Student: A phenylalanine sits midway along a strand whose backbone edge is open to a partner. It belongs to our target, the bacterial medium/long-chain acyl-CoA thioesterase YigI.

The target sequence is: MSETQRHVQPRIASSFKRQRIMDTLGAELVEADAGVVSIRLPFNRSHSQQDGYVHAGIISTIADSACGYAALTLLPESKEVLSIEFKINLLAPAKGEAFVARAEVVRQGRTISVCRAEVDARDGGTETLIATMTATIFAVDKKG

The starting minibinder, 64 residues long, is: SAQAEFYEILATVPVGKFERRKRRVHMTRSSGETIEFAVTITVARDEDGVTTGHLSFRAVRVIH

Computed backbone of the complex, before any changes:
């Protein structure tokens, strides 16, 4: 694929569109395939704190979602996922024009996937690492 | 929710301190079964404002 286009699995795109929080935030699914997911959050003044920083919970949300979806890209259509554990490190204030959470599967098992994510703040062509996450994702059968 | 509590602590833990919270939460499956989870939240913030947080869920029992 060219650098100007990234693949997004239809099942992940559909799930992402149904998440009200992502719609409210204006978050965008940039890539979602082969154990890798990127979620982009444009800065929005209406969702930032008075100091211009994006709330820590929002940063954590896009990182956790990216990890869960990263695991889901490698699972059959019959499966869905649960985050049963994660650790987030907030390393710098969330200031910038946009924020990108990129997650990847570190190890895929039949029921347990270990995922890692980084969140970068982007401002004028500069990227700053503002958060890291490690997550344990558990695969379950869809209800049926 | 446990996640909402976790996010609030991430935002509010004082510099140089840590918080640890243990909770029990219930999730009811559409089958009617309720699963009880033990939830552990740990959040710490250092003098430079670097914040780390850990959230985990452990299934404890099924309630019929």
């Amino acid at each position: 694929m060219s650098e100007t286009q990234r693949h997004v699995q239809p099942r992940i795109a559909s799930s992402f569109k149904r998440q009200r929080i992502m719609d409210t935030l204006g978050a965008e699914l940039v890539e979602a395939d082969a154990g890798v997911v990127s979620i982009r959050l444009p800065f929005n003044r209406s969702h930032s704190q008075q100091d211009g920083y994006v709330h820590a919970g929002i940063i954590s949300t896009i990182a956790d979602s990216a990890c869960g979806y990263a695991a889901l890209t490698l699972l059959p259509e019959s499966k869905e996922v649960l985050s049963i554990e994660f650790k987030i490190n907030l390393l710098a204030p969330a200031k910038g024009e946009a924020f990108v959470a990129r997650a990847e599967v570190v190890r895929q098992g039949r029921t347990i996937s270990v995922c890692r994510a980084e969140v970068d703040a982007r401002d004028g062509g500069t990227e700053t690492l503002i958060a890291t996450m490690t997550a344990t994702i558990f695969a379950v059968d869809k209800k049926g | 929710s446990a996640q909402a509590e976790f996010y609030e602590i991430l935002a509010t833990v004082p510099v140089g301190k840590f918080e640890r919270r243990k909770r029990r939460v219930h999730m009811t499956r559409s089958s009617g079964e309720t699963i009880e989870f033990a939830v552990t939240i740990t959040v710490a913030r250092d003098e430079d404002g670097v914040t780390t947080g850990h959230l985990s869920f452990r299934a404890v029992r099924v309630i019929h």

How do they meet?

Tutor: The structures and outcomes here all come from computation, not from measurement. That phenylalanine is target Phe86. The binder's third strand pairs with the backbone of target Ile84, Phe86, Ile88 and Leu90, while its helix lays Phe6, Tyr7 and Leu10 against that strand and a neighbouring target helix. Each trial alters the binder and is compared with the parent sequence, the best design so far.

Student: What happens with Val50 to Phe and Leu55 to Phe?

Tutor: Predicted binding is weaker. In the third strand, Phe50 keeps valine's contact with target Leu91 and adds Asn89, while Phe55 meets target Phe86 as leucine does. Binder Gln3 and Tyr7 also gain contacts with target Asp64 and Phe86, respectively. These gains don't explain the decline, and neither substitution can be blamed alone.

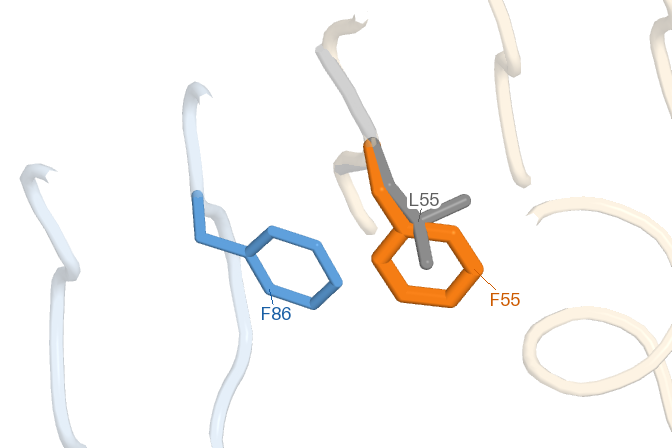
Binder Leu55 to Phe is shown beside target Phe86, with the old side chain gray, the new one orange and the target blue. Only one of the repeated predictions is pictured each time, with dashes for its possible hydrogen bonds; only those that persist from model to model count as bonds in the text.

Student: And Gln3 to Met, in the helix?

Tutor: Predicted binding is about the same. Glutamine only grazes target Asp64 and Phe86, whereas methionine rests against the Phe86 ring. That nonpolar pairing is reasonable, but brings no clear benefit in this parent sequence.

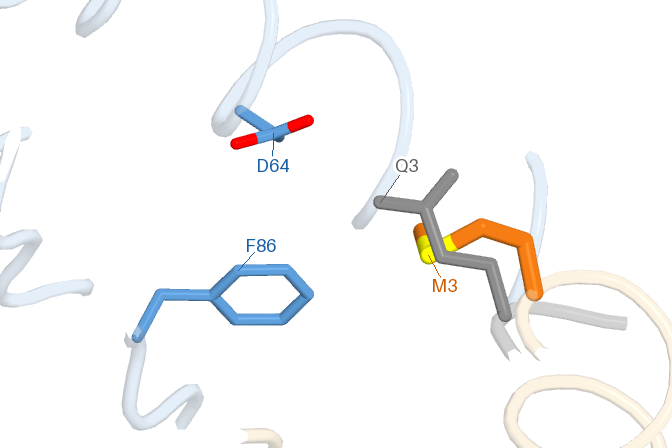
Binder Gln3 to Met is shown with target Asp64 and Phe86.

Student: What about Thr52 to Tyr?

Tutor: It is expected to hurt badly. From the third strand, threonine hydrogen-bonds to target Lys87, Asn89 and the Ile88 backbone. The variant cannot be placed reliably, so its contacts are unknown. A large, rigid ring may be unable to fit where the short polar side chain sits.

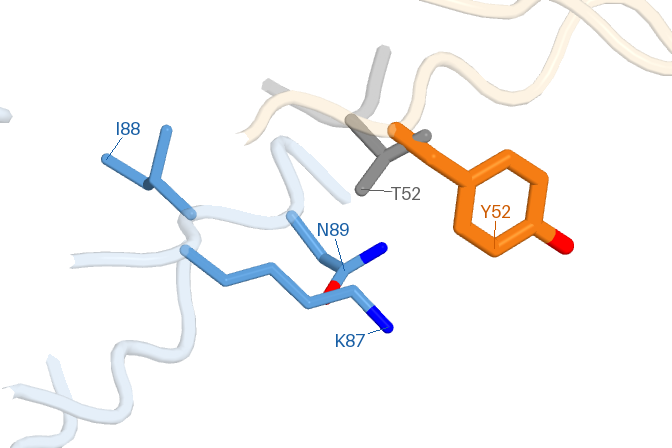
Binder Thr52 to Tyr is shown with target Lys87, Ile88 and Asn89.

Student: How do Ser30 to Trp and Thr51 to Phe fare together?

Tutor: Predicted binding is much weaker. In the parent sequence, loop residue Ser30 just brushes target Lys143, and Thr51 both pairs with and leans on target Leu90. No dependable arrangement emerges for the variant. Crowding by either aromatic side chain is plausible, but the trial doesn't separate them.

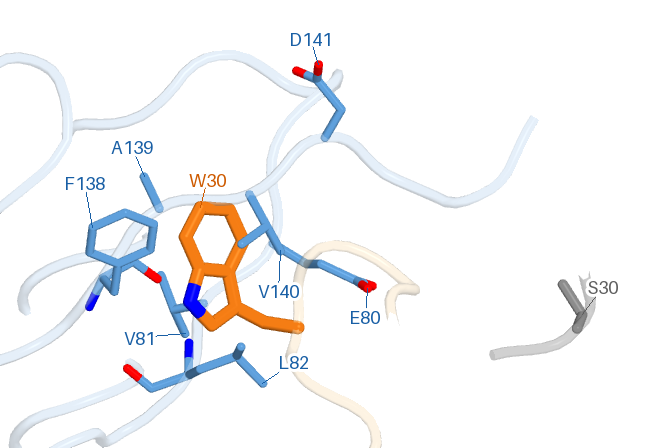
Binder Ser30 to Trp is overlaid on the parent sequence's pose, near target Glu80, Leu82, Val140 and Asp141.

Student: What does Tyr7 to Phe do?

Tutor: It leaves predicted binding essentially unchanged. Tyrosine lies against Gly57 and Ser60 in the target helix, and phenylalanine retains only the Gly57 contact. The hydroxyl appears to contribute little.

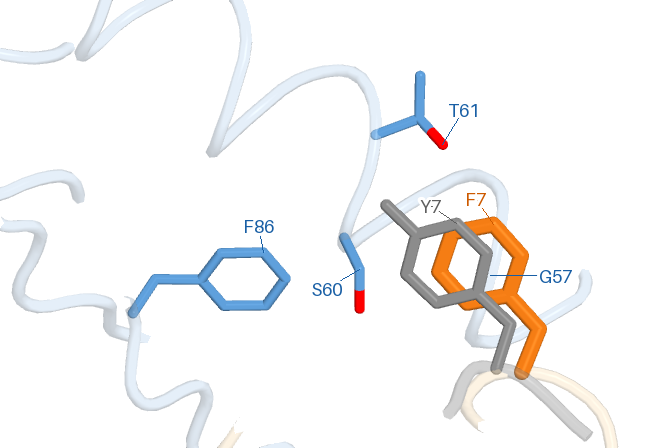
Binder Tyr7 to Phe is shown with target Gly57, Ser60, Thr61 and Phe86.

Student: And Gly53 to Tyr with Ser56 to Lys?

Tutor: That pair is expected to hurt. Both sit in the third strand, where Gly53 bonds to the backbone of target Ile88 and Ser56 touches target Glu85. The variant's placement is uncertain. Lysine might suit a nearby glutamate, while tyrosine might need room that glycine doesn't, but neither effect is isolated.

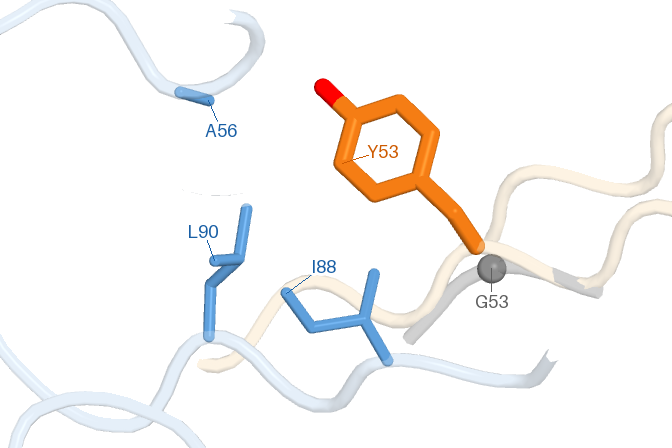
Binder Gly53 to Tyr is shown with target Ala56, Ile88 and Leu90.

Student: What if Gly53 to Tyr comes with Leu55 to Ile?

Tutor: Predicted binding is far weaker. The original residues pair with target Ile88 and Phe86, and again the variant has no trustworthy placement. Both trials containing Tyr53 lose ground, which suggests that bulk there disturbs strand pairing, although each includes another substitution.

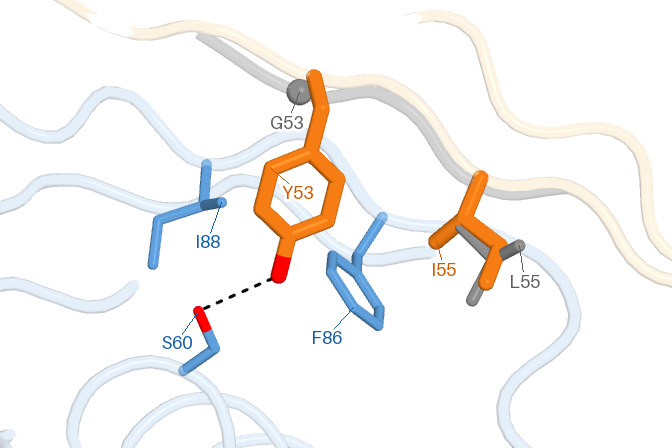
Binder Gly53 to Tyr and Leu55 to Ile are shown with target Ser60, Phe86 and Ile88.

Student: What about Tyr7 to Gly with Ala11 to Asp?

Tutor: Predicted binding is much stronger, and this becomes the parent sequence. In the helix, Ala11 has no lasting contact, but aspartate hydrogen-bonds to target His55 and the Ala56 backbone. A carboxylate suits the start of a helix, where backbone NH groups lack partners. Gly7 only skims target Ala56 and Gly57, giving up tyrosine's packing. Binder Val50 and His54 also stop packing against target Leu91 and Glu85, respectively. Removing the ring may let aspartate approach, though this trial cannot divide the credit.

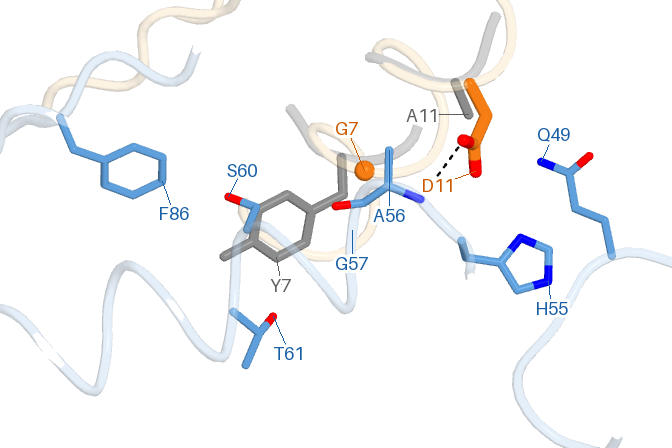
Binder Tyr7 to Gly and Ala11 to Asp are shown with target His55, Ala56, Gly57 and Ser60.

Student: From there, what does Asp11 to Leu do?

Tutor: It is expected to hurt greatly. Leucine rests against target Gln49 and Ala56 but cannot make aspartate's hydrogen bonds. A new bond from binder Gln3 to target Asp64 doesn't compensate. This suggests that position 11 needs polar bonding more than nonpolar bulk.

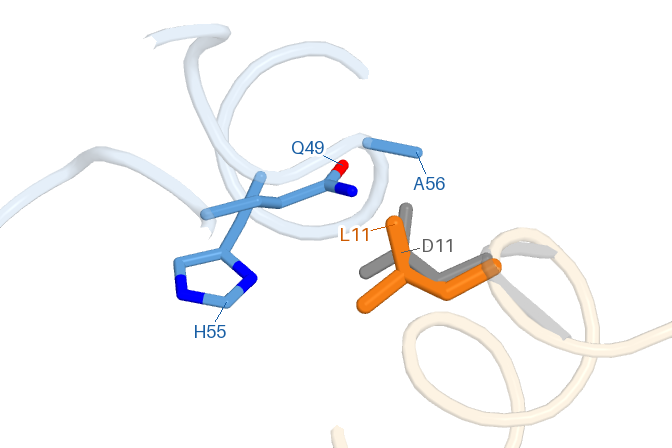
Binder Asp11 to Leu is shown with target Gln49, His55 and Ala56.

Student: And Met27 to Ile with Leu55 to Lys?

Tutor: Predicted binding holds roughly level. In the first strand, Ile27 loses methionine's faint contact with target Leu82. Lys55 preserves the backbone bond and packing with target Phe86, perhaps because its long hydrocarbon stem can stand in for leucine. Binder His54 regains packing with target Glu85, while binder Leu10 loses target Ile88 and binder Thr52 loses its bond to target Lys87. Neither substitution is kept.

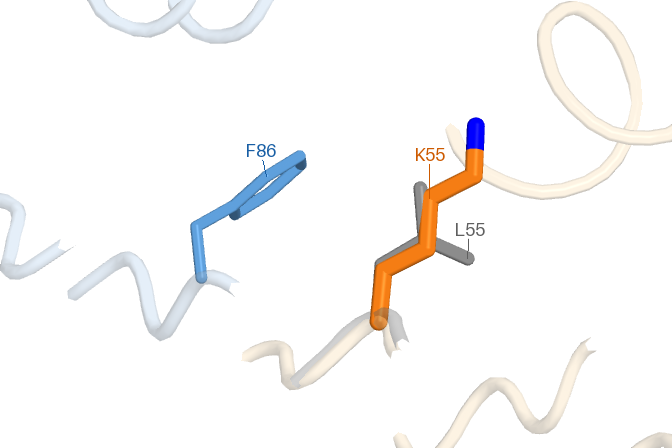
Binder Leu55 to Lys is shown beside target Phe86.

Student: How about Met27 to Phe with Thr51 to Leu?

Tutor: Here predicted binding is weaker. Phe27 sits more fully against target Leu82, Leu51 retains threonine's contacts with target Leu90, and binder Asp11 adds packing with target His55. Binder Leu10 and Thr52 lose the same contacts as in the previous, neutral trial, so the contacts alone don't account for the drop.

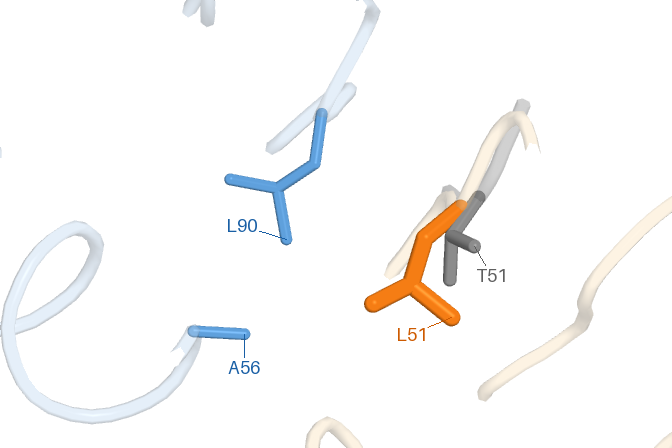
Binder Thr51 to Leu is shown with target Ala56 and Leu90.

Student: What comes of Gln3 to Asn with Thr52 to Gln?

Tutor: Little changes in predicted binding. The shorter Asn3 gives up marginal contacts with target Thr61 and Asp64. Gln52 bonds to and lies against target Lys87, but lacks threonine's bonds to Asn89 and the Ile88 backbone. A flexible polar side chain seems acceptable where tyrosine is costly.

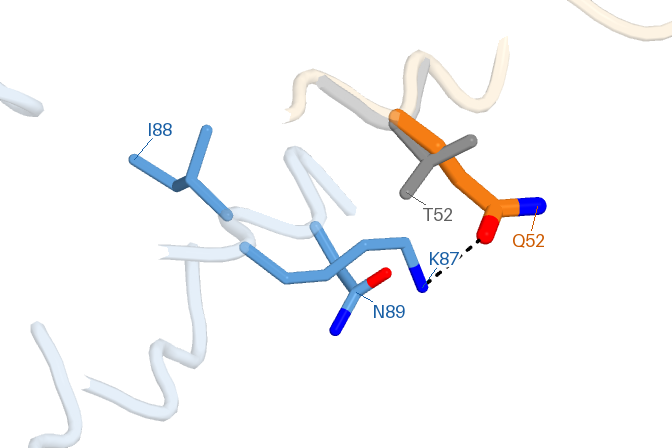
Binder Thr52 to Gln is shown with target Lys87, Ile88 and Asn89.

Student: And Asp11 to Thr?

Tutor: This substitution is expected to hurt. Threonine touches target Gln49, and the hydrogen bonds to target His55 and Ala56 disappear. Taken with leucine, it implies that polarity alone is insufficient, and that aspartate's charge or geometry matters.

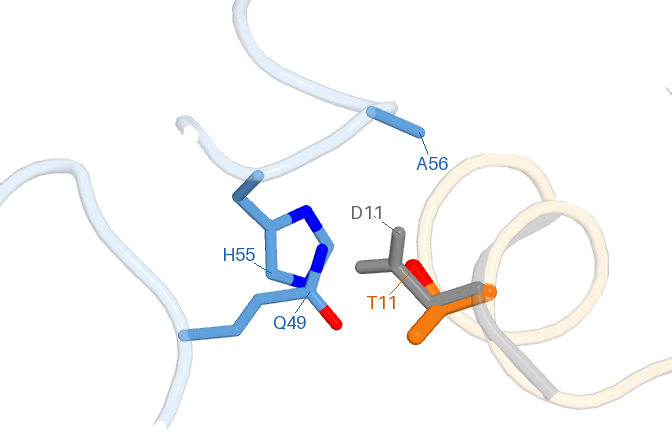
Binder Asp11 to Thr is shown with target Gln49, His55 and Ala56.

Student: What about Arg29 to Asp with Thr51 to Val?

Tutor: Predicted binding is much the same. In the first strand, Arg29 lies near the similarly charged target Lys143, whereas aspartate has no persistent partner. Val51, shaped like threonine, keeps the backbone bond and packing with target Leu90. Binder Phe57 loses its packing with target Ile84. Any relief of charge repulsion yields no net gain.

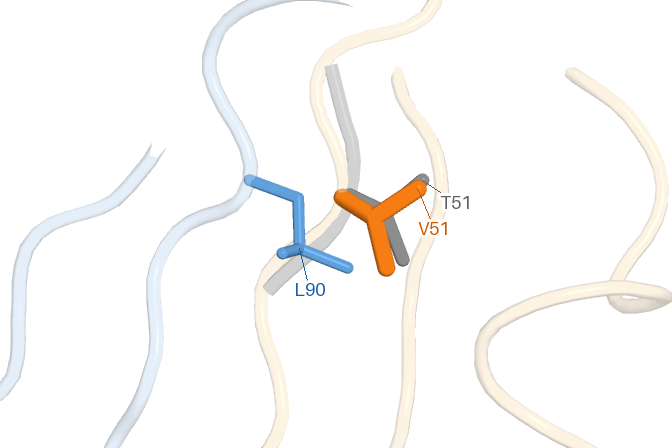
Binder Thr51 to Val is shown beside target Leu90.

Student: What does Thr42 to Ser do?

Tutor: It is expected to make little difference. Neither side chain at this second-strand position engages the target consistently, so losing a methyl group probably matters little. Binder Asp11 picks up packing with target Ala56, without evident benefit.

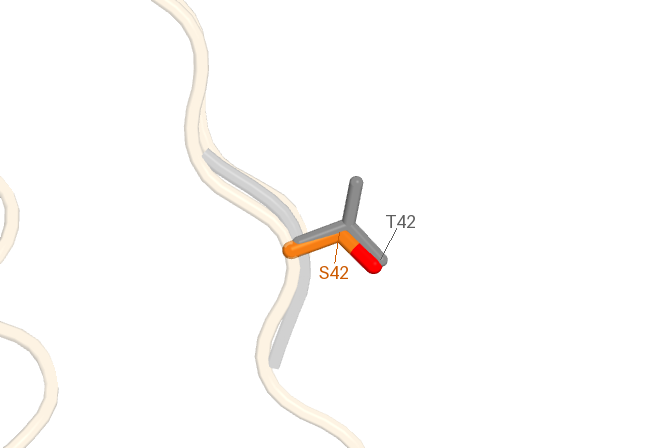
Binder Thr42 to Ser is shown with no target residue close enough to draw.

Student: How does Gln3 to Met fare in the current parent sequence?

Tutor: It is expected to help, and it is carried forward. Glutamine hardly reaches target Thr61 and Asp64, while methionine settles against Phe86. Binder Asp11 also gains packing with target Ala56. The same substitution is neutral alongside Tyr7 and Ala11, so its value appears to depend on its neighbours. Perhaps methionine uses space vacated by the tyrosine one helical turn away.

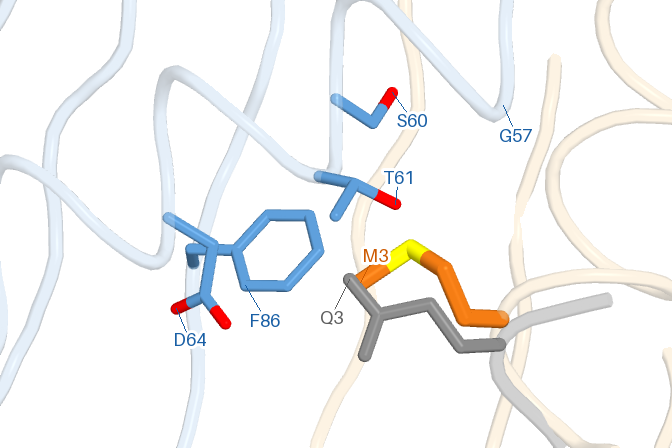
Binder Gln3 to Met is shown with target Gly57, Ser60, Thr61, Asp64 and Phe86.

Student: And Glu33 to Ser?

Tutor: Predicted binding stays about level. This second-strand position has no stable target contact before or after. Binder Met3 adds a contact with target Ser60, but the parent sequence stands.

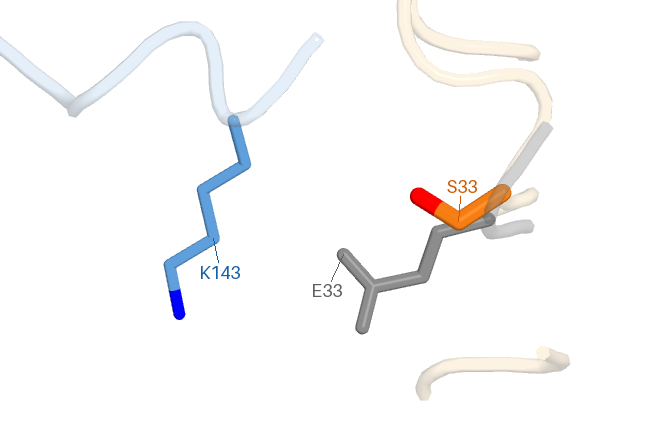
Binder Glu33 to Ser is shown with target Lys143.

Student: What happens with Arg29 to Asp and Asp46 to Met?

Tutor: There is no appreciable change in predicted binding. In this parent sequence, Arg29 forms a salt bridge with target Glu80, lies against Val140 and bonds to the Asp141 backbone. Aspartate loses all of that, and binder Ser30 and Ser31 release target Glu80 and Lys143. Position 46, in the second strand, stays out of contact, while binder Val50 regains target Leu91. The lost contacts look attractive but seem dispensable.

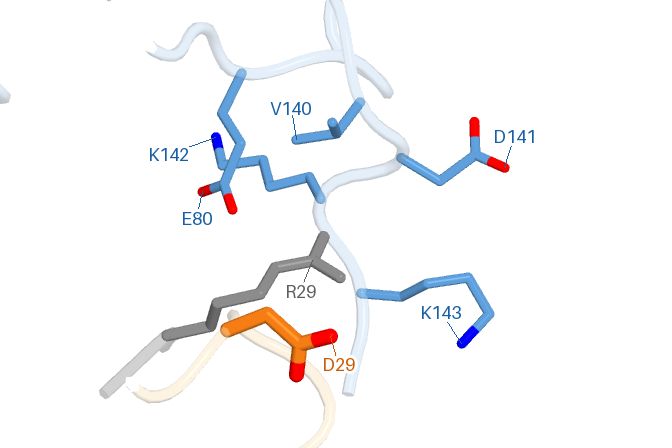
Binder Arg29 to Asp is shown with target Glu80, Val140, Asp141 and Lys143.

Student: Which design comes out best overall?

Tutor: The one carrying Gln3 to Met, Tyr7 to Gly and Ala11 to Asp. Its predicted binding is much stronger than the starting design's, and its interface is modelled with confidence.

Its sequence is: SAMAEFGEILDTVPVGKFERRKRRVHMTRSSGETIEFAVTITVARDEDGVTTGHLSFRAVRVIH

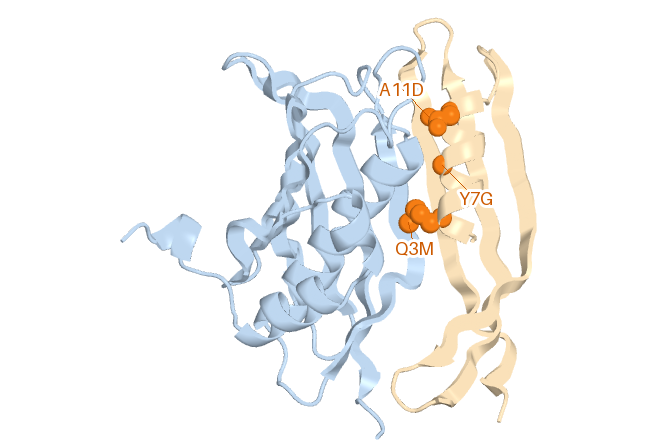
The whole final complex is shown with the target pale blue, the binder pale orange and the side chains that differ from the start as orange spheres.

Student: So what does this target want from a binder?

Tutor: The predictions favor a paired strand with a helix beside it. Binder Thr51, Gly53, Leu55 and Phe57 bond to the backbone of target Leu90, Ile88, Phe86 and Ile84, respectively. They support a compact threonine or valine at binder position 51, a polar threonine or glutamine at 52, glycine at 53, and leucine at 55, where lysine also seems tolerated.

In the helix, they favor aspartate at 11, bonding to target Gln49, His55 and Ala56. Binder Phe6 and Leu10 supply nonpolar packing, and Met3 joins Phe6 against target Phe86, with a benefit seen alongside Gly7 and Asp11.

They disfavor leucine or threonine at 11 and tyrosine at 52. New aromatic rings elsewhere along the third strand also look risky, though that evidence comes from combined substitutions. Extra contacts alone are a poor guide to stronger predicted binding.